Scientist: The target is an archaeal dihydroneopterin aldolase: MSLLKSIFLQNFSDKRIFQTIFLESVVRTIDIGIHSFEIGHPQRIKFDIFVAIDSIEELVSDDIDDTLNYEYLIEILNSKTQGKRVSLLETLANDILDDVLLPEKVLAATVIVSKLDILDSGNIGCSVSRKK

The starting binder is an antibody Fv: VH: QVQLVQSGAEVKKPGSSVKVSCKASGGTLTSHLVSWVRQAPGQGLEYLGWIFAKRGKLKYNEKFKGRVTITADKSTSTAYMELSSLRSEDTAVYYCARAELIDVDDLSPTAYWGQGTMVTVSS VL: DVVMTQSPLSLPVTLGQPASISCRSSQSLVNDAGFTFLYWFQQRPGQSPRRLIYKVSNRYSGVPDRFSGSGSGTDFTLKISRVEAEDVGVYYCMQAVDAPYTFGQGTKLEIK

Modelled complex:
């Protein structure tokens, strides 16, 4: 189990039954950053998105039209990374989180964005989380 | 603290070349943005260019384009600046400087400076 | 190239008194994201430049709080609230909004 996934699950201490969907370690090369050496010079950004969905207090349908799946996460990611440039990693993370939280079934989410091309080893980034 | 150590002083004749090296005393240098700056005697600071070897990027001050070459050797974690076709007005102290990561969005250029390398160009 | 103009170029100061150094740029140092890329450095006699202030007003770690930066757009100021003997040297502003990065001419601070 990923440490990031474990931390996300620990934030739900109320013992409510829920379903989690996620994207983990999705990498995109995007133009982001505030410095002249970053602007116009795309860099590798890693995305991790974890979503808690209320599934126990509604009758779970076998109908695919009634379920959220990772495809809505991919569509949000594509929309937020293929459009107008943003400068700050935190702005990108919050923009993604805003859309991830739109479905009524979504209880909470965490978005983690990391720059892969900055440190000698490992990643540096930010994490934004919100409960409804 | 990071300390940058540069190669020693050099005396050169006009028309020759000089290659100055720069290395961090602890950690790595070439995974960071490294700048080169010079200072002629009694004069101010003049930017030559930068290299960000981890990203495969570099930029020269156009004033020196064609004479300056900035490189990095990842195996030795050493940055180099080479200036060719030397003239007497190229007599200066040459500095390397490394960026500092302030936070995830903020990389401050020229945060740590080497001790400088005096290059004297004379007949 | 962005031209950086410092004044005064020579600044004699009595120990314990304040000092103020002006830096003006030929164009705005604010980028499209709203950040201002103005930096200050100190060069003591016989030494390499050392960092003081990043992005107008932020002190680097280890820089005494008697140093402060301010300004916006094209006009910037470095202040030393009480000059100490160790503050002797040349002070440079630098812009990092547009390549090539450029420095002011320097302001030589001397003790009277």
């Amino acid at each position: 189990m990923s440490l990031l996934k474990s931390i996300f699950l620990q934030n739900f201490s109320d013992k409510r039954i829920f379903q989690t969907i996620f994207l983990e370690s999705v990498v995109r090369t995007i133009d982001i950053g505030i410095h002249s050496f970053e602007i116009g010079h795309p860099q590798r950004i890693k995305f991790d998105i974890f979503v808690a969905i209320d599934s126990i207090e509604e009758l779970v349908s076998d109908d695919i039209d009634d379920t959220l799946n990772y495809e809505y996460l991919i569509e949000i990611l594509n929309s937020k990374t293929q459009g107008k440039r943003v400068s700050l990693l935190e702005t990108l993370a919050n923009d993604i989180l805003d859309d991830v939280l739109l479905p009524e079934k979504v209880l909470a989410a965490t978005v983690i964005v990391s720059k892969l091309d900055i440190l000698d080893s490992g990643n540096i980034g930010c994490s934004v989380s919100r409960k409804k | 603290q990071v300390q940058l150590v540069q190669s020693g002083a050099e005396v050169k004749k006009p028309g020759s070349s000089v290659k100055v090296s720069c290395k961090a005393s602890g950690g790595t240098l070439t995974s960071h943005l490294v700048s080169w700056v010079r200072q002629a005697p009694g004069q101010g600071l003049e930017y030559l260019g930068w290299i960000f070897a981890k990203r495969g990027k570099l930029k020269y001050n156009e004033k020196f384009k064609g004479r300056v070459t900035i490189t990095a050797d990842k195996s030795t974690s050493t940055a180099y600046m080479e200036l060719s076709s030397l003239r007497s007005e190229d007599t200066a102290v040459y500095y390397c400087a490394r960026a500092e990561l302030i936070d995830v969005d903020d990389l401050s250029p020229t945060a740590y400076w080497g001790q400088g390398t005096m290059v004297t160009v004379s007949s | 190239d962005v031209v950086m103009t410092q004044s005064p170029l020579s600044l004699p100061v009595t120990l314990g008194q304040p000092a103020s150094i002006s830096c003006r740029s030929s164009q705005s140092l604010v980028n499209d994201a709203g950040f201002t890329f103005l930096y200050w450095f100190q060069q003591r006699p016989g030494q390499s430049p050392r960092r003081l202030i990043y992005k107008v007003s932020n002190r680097y770690s280890g820089v005494p709080d008697r140093f402060s930066g301010s300004g916006s757009g094209t006009d910037f100021t470095l202040k030393i609230s009480r000059v100490e003997a160790e503050d002797v040297g040349v002070y440079y502003c630098m812009q990092a909004v547009d390549a090539p990065y450029t420095f002011g001419q320097g302001t030589k601070l001397e003790i009277k």

How does it sit?

Colleague: All structures and binding changes here are computed predictions, not measurements. H: and L: mark the binder's heavy and light chains, each numbered sequentially; target residues have no prefix. CDR-H3 reaches from His35 to the helical Leu89 and the strand residues Lys115 and Ile124. CDR-H1 and CDR-H2 meet Phe37 and the Asp117–Asp120 loop, while CDR-L1 covers Ile34.

Scientist: In CDR-H3, H:Asp105 rests against Leu88 and hydrogen-bonds to the Leu89 backbone. Does the H:p.Asp105Gly mutant bind less well than the starting design?

Colleague: Yes, it is predicted to bind less well, and has no reliable pose. Glycine removes the side chain, probably costing both contacts.

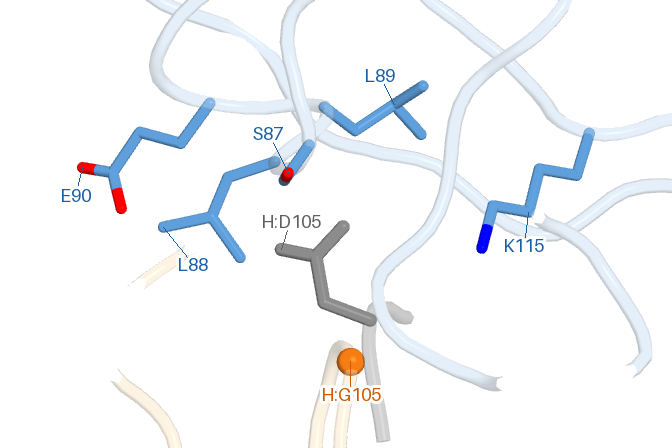
H:p.Asp105Gly overlaid on the earlier pose near Leu88, Leu89 and Glu90, with the old side chain gray, the new residue orange and target residues blue. Each close-up shows one of several predicted models, with close polar atoms joined by dashes; only those that persist from model to model count as bonds in the text.

Scientist: Assess whether H:p.Asp105Lys, replacing that same partner of Leu88 and Leu89, damages binding.

Colleague: It does; predicted binding suffers, and placement is uncertain. Lysine's side chain cannot accept a hydrogen bond from a backbone amide, which may be aspartate's job here.

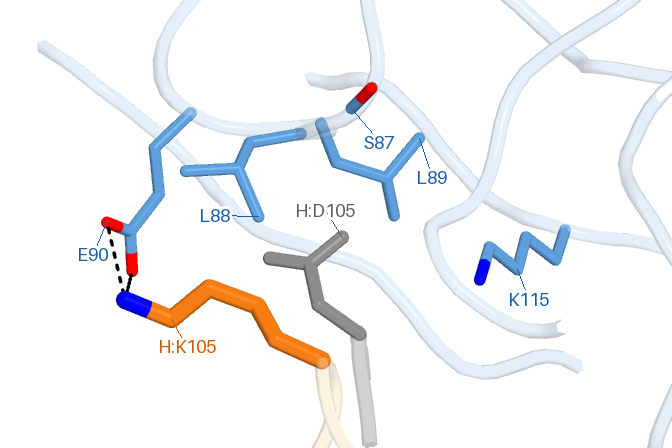
H:p.Asp105Lys beside Leu88, Leu89, Glu90 and Lys115.

Scientist: In CDR-L1, L:Phe35 contacts Ile34 and Leu88, and L:Phe37 contacts Ile34 and His35. Is binding up, down or flat with L:p.Phe35Tyr plus L:p.Phe37Tyr?

Colleague: Down, in the prediction, without a dependable pose. The added hydroxyls may be costly to bury against this largely nonpolar patch, though neither mutation can be blamed individually.

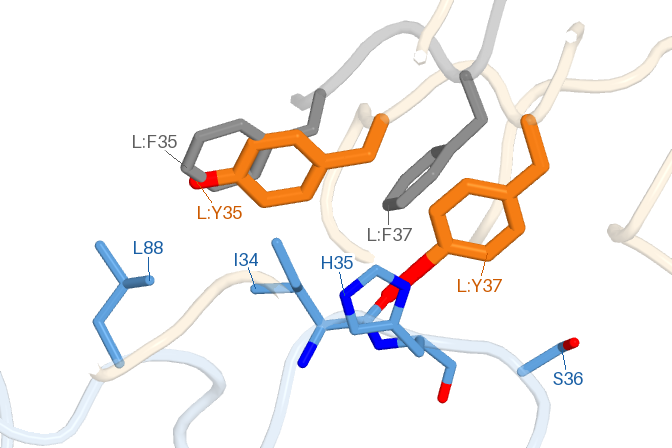
L:p.Phe35Tyr and L:p.Phe37Tyr near Ile34, His35, Ser36 and Leu88.

Scientist: L:Asn31, also in CDR-L1, hydrogen-bonds to the Ile34 backbone. If built, would L:p.Asn31Trp beat the running best?

Colleague: Probably not; it is expected to fall short. Its contacts are unresolved, but a bulky indole seems unlikely to reproduce the small amide's bond.

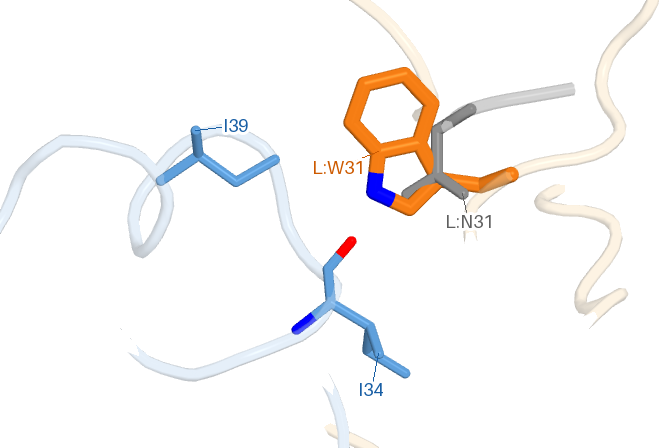
L:p.Asn31Trp beside Ile34 and Ile39.

Scientist: H:Ser31 in CDR-H1 touches and hydrogen-bonds to Asp120, while L:Phe37 lies against Ile34 and His35. Does H:p.Ser31Gly with L:p.Phe37Glu make the binder stick better?

Colleague: No, modelled binding worsens, so the starting design remains the running best. No clear pose emerges. Losing the serine hydroxyl, replacing an aromatic ring with a charge, or both could be responsible.

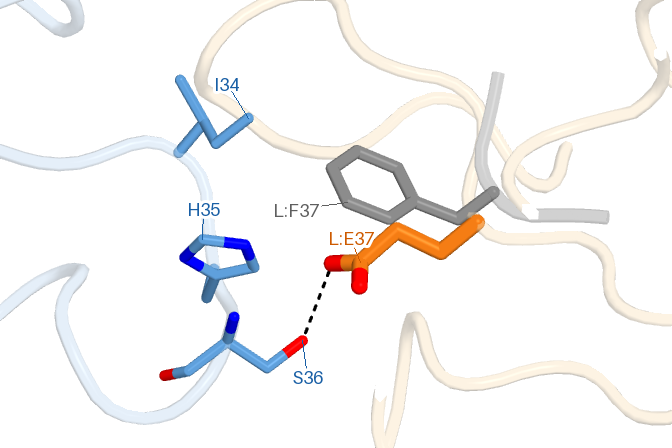
L:p.Phe37Glu near Ile34, His35 and Ser36.

Scientist: In CDR-H3, H:Leu101 contacts Ile118 and Ile124; H:Leu107 touches the target's Phe37 and hydrogen-bonds through its backbone to His35. Does H:p.Leu101Ile with H:p.Leu107Ile bind less well than the running best?

Colleague: No, it is predicted to bind better, and both mutations carry forward. H:Ile107 keeps those contacts and adds packing against His35 and Ile118. H:Ile101 retains only Ile118. Elsewhere, H:Val104 gains packing with Lys115 and H:Lys54 loses it with Leu119. Branching nearer the backbone may fit this surface better, but the credit belongs to the pair.

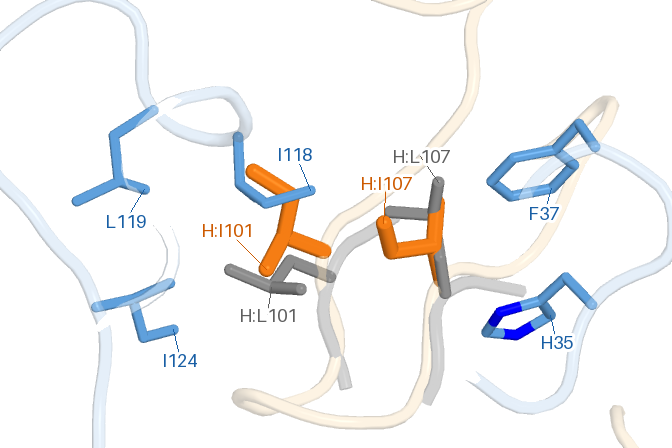
H:p.Leu101Ile and H:p.Leu107Ile among target residues His35, Phe37, Ile118 and Ile124.

Scientist: L:Ala33 in CDR-L1 only grazes Ile34 and Ser87. Assess whether L:p.Ala33Val damages binding.

Colleague: It doesn't; computed binding improves, making this the running best. Valine nestles against Ile34 and Ile39, plausibly filling hydrophobic space beyond alanine's reach. Meanwhile, H:Arg55 trades its Gln43 hydrogen bond for bonds to the target backbone at Phe37 and His41, and L:Tyr101 loses its bond to Ser36.

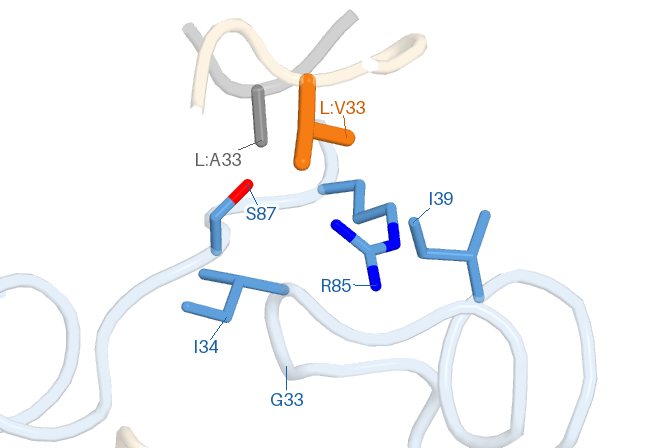
L:p.Ala33Val near Ile34, Ile39 and Ser87.

Scientist: H:Lys54 in CDR-H2 lies along Asp117, Ile118, Leu119 and Asp120. Up, down or flat for H:p.Lys54Tyr?

Colleague: Down, by prediction. Tyrosine touches only Asp117. The Ser36 bond returns, but H:Arg55 and H:Lys57 lose hydrogen bonds, and L:Val33 leaves Ile39. A flexible, positive side chain probably follows this acidic loop better than a rigid ring.

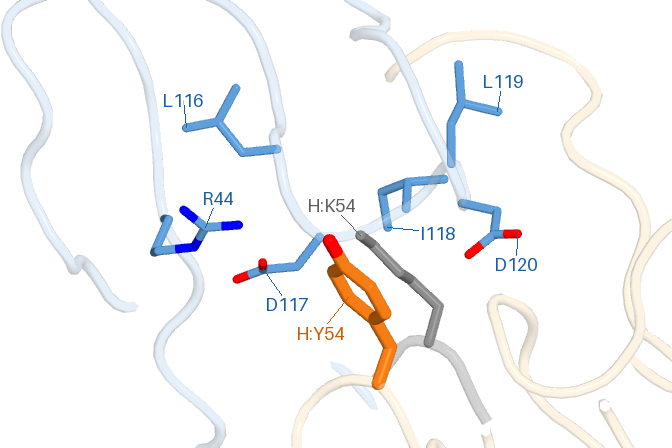
H:p.Lys54Tyr beside Arg44 and the Leu116–Asp120 stretch.

Scientist: Would L:p.Asn31Tyr, replacing the asparagine bonded to the Ile34 backbone, beat the running best if built?

Colleague: Probably not; its predicted binding falls far short, with no trustworthy pose. Together with tryptophan, this suggests that large aromatics cannot substitute for the compact polar contact.

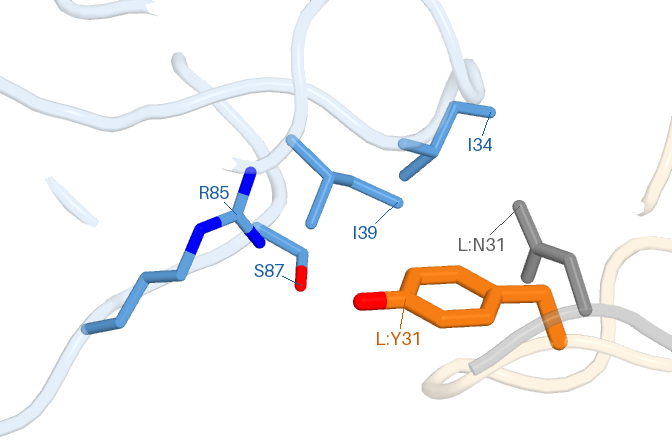
L:p.Asn31Tyr near Ile34, Ile39, Arg85 and Ser87.

Scientist: H:Asp105 now touches Leu88 and Leu89 and bonds to the latter's backbone, close to the similarly charged Glu90. L:Asp98 in CDR-L3 has no consistent target contact. Does H:p.Asp105Leu with L:p.Asp98Asn make the binder stick better?

Colleague: No, predicted binding is far worse, and the pose is unsettled. Any relief from Glu90 repulsion may be outweighed by losing the hydrogen bond, although the light-chain mutation could also contribute.

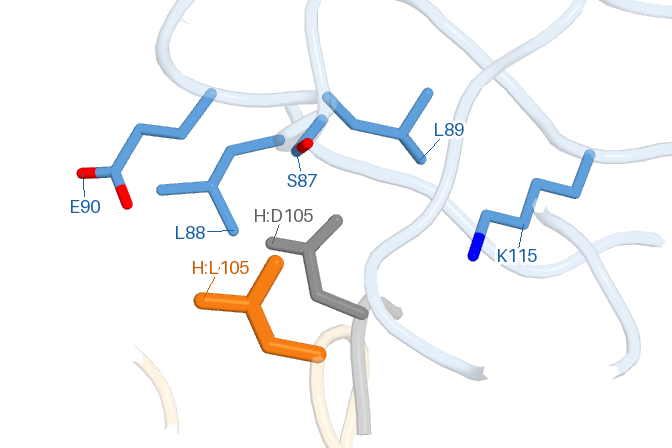
H:p.Asp105Leu beside Leu88, Leu89 and Glu90.

Scientist: H:Arg55 in CDR-H2 bonds to the target backbone at Phe37 and His41 and leans on Gln43 and Asp117. Does H:p.Arg55Met bind less well than the running best?

Colleague: Yes, less well in the model. Methionine contacts only His41. H:Thr28 and H:Ser31 gain bonds to Asp120, but other contacts disappear, including the H:Lys57 bond to His41. The likely cost is losing arginine's hydrogen-bond donors and its positive charge near Asp117.

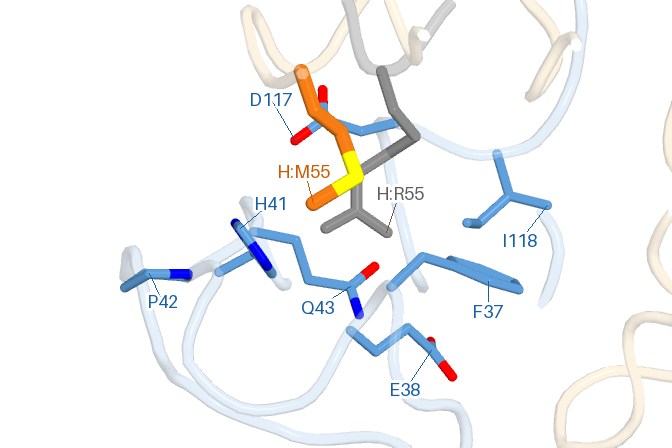
H:p.Arg55Met among target residues Phe37, His41, Gln43 and Asp117.

Scientist: In CDR-H3, H:Val104 sits among Leu89, Lys115, Ile124 and Gly125, its backbone bonded to Lys115. H:Ile107 contacts the target's His35, Phe37 and Ile118. Assess whether H:p.Val104Ile with the reversion H:p.Ile107Leu damages binding.

Colleague: It does; modelled binding suffers greatly, leaving no reliable placement. The larger residue might crowd valine's pocket, and the reversion might surrender packing, but their effects cannot be separated.

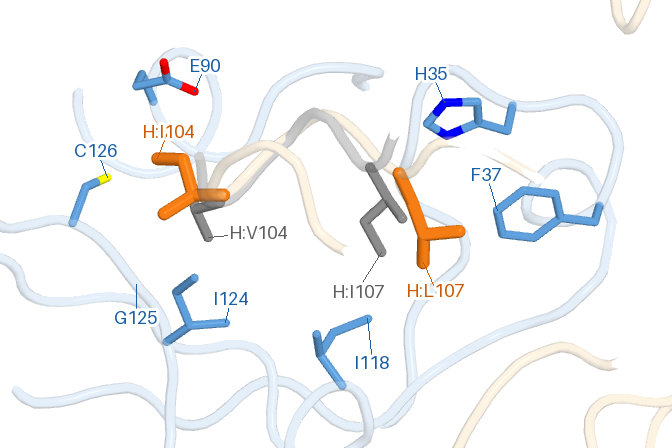
H:p.Val104Ile and H:p.Ile107Leu near target residues His35, Phe37, Ile118, Ile124 and Gly125.

Scientist: Take H:p.Asp105Gly on the current running best, removing the side chain that meets Leu88 and Leu89. Up, down or flat?

Colleague: Sharply down, the prediction says, again without a credible pose. The mutations adopted since the start apparently cannot compensate for losing this aspartate.

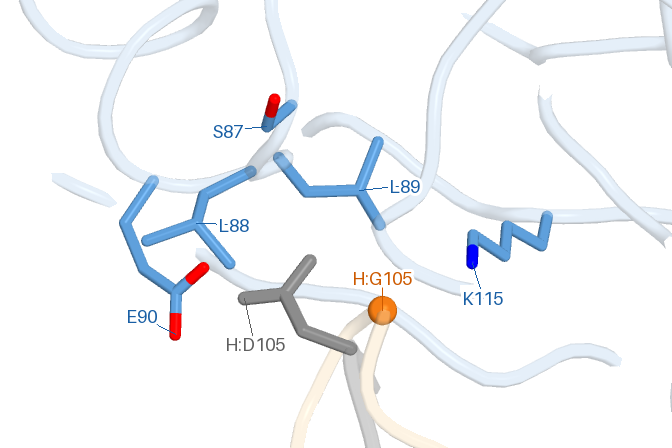
H:p.Asp105Gly beside Ser87, Leu88, Leu89 and Glu90.

Scientist: H:His32 in CDR-H1 makes no persistent target contact. If built, would H:p.His32Ser beat the running best?

Colleague: Most likely, yes, by a large predicted margin, and it is kept. H:Ser32 forms a backbone-to-backbone hydrogen bond with Ile118, as does H:Thr30 with Asp120. H:Ser31 also bonds to the Ile118 backbone, and H:Trp50 gains contact with His41. Some packing against Asp120 and Ile118 goes, along with the H:Arg55 bond to the target's Phe37. Since serine bonds through its backbone, its advantage is probably its small size, which lets the loops approach.

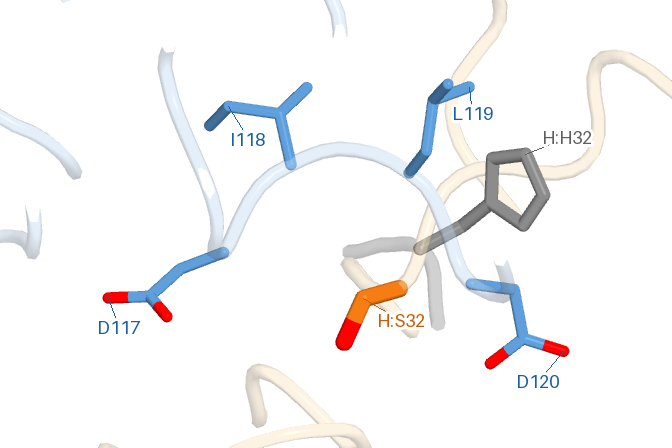
H:p.His32Ser beside Asp117, Ile118, Leu119 and Asp120, with the old binder overlaid on the new pose.

Scientist: Which design is best overall?

Colleague: The one carrying H:p.His32Ser, H:p.Leu101Ile, H:p.Leu107Ile and L:p.Ala33Val: VH: QVQLVQSGAEVKKPGSSVKVSCKASGGTLTSSLVSWVRQAPGQGLEYLGWIFAKRGKLKYNEKFKGRVTITADKSTSTAYMELSSLRSEDTAVYYCARAEIIDVDDISPTAYWGQGTMVTVSS VL: DVVMTQSPLSLPVTLGQPASISCRSSQSLVNDVGFTFLYWFQQRPGQSPRRLIYKVSNRYSGVPDRFSGSGSGTDFTLKISRVEAEDVGVYYCMQAVDAPYTFGQGTKLEIK

It is predicted to bind far better than the start, with moderate confidence in the interface. Here H:Arg55 forms a salt bridge with Asp117, H:Arg98 forms one with Asp120, and L:Val33 rests on Ser87 instead of the isoleucines.

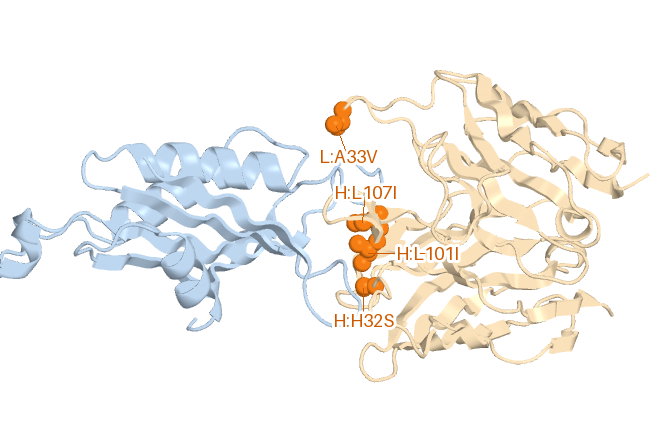
The whole final complex, with the target pale blue, the binder pale orange and side chains differing from the start as orange spheres.

Scientist: What does this target want from a binder?

Colleague: The predictions favor hydrogen bonds to its backbone, surrounded by closely fitted hydrophobic packing. That means aspartate at H:105 for Leu89, asparagine at L:31 for Ile34, and a small serine at H:32 beside Ile118. For packing, they favor isoleucines at H:101 and H:107 together and valine at L:33, with H:Val104, L:Phe35 and L:Phe37 retained, though evidence for those three comes only from paired mutations. Near Asp117, they prefer the long, positive H:Lys54 and H:Arg55.

They argue against large aromatics at L:31 or H:54, methionine at H:55, more polar replacements for the CDR-L1 phenylalanines, and giving up H:Asp105, even though it sits beside Glu90.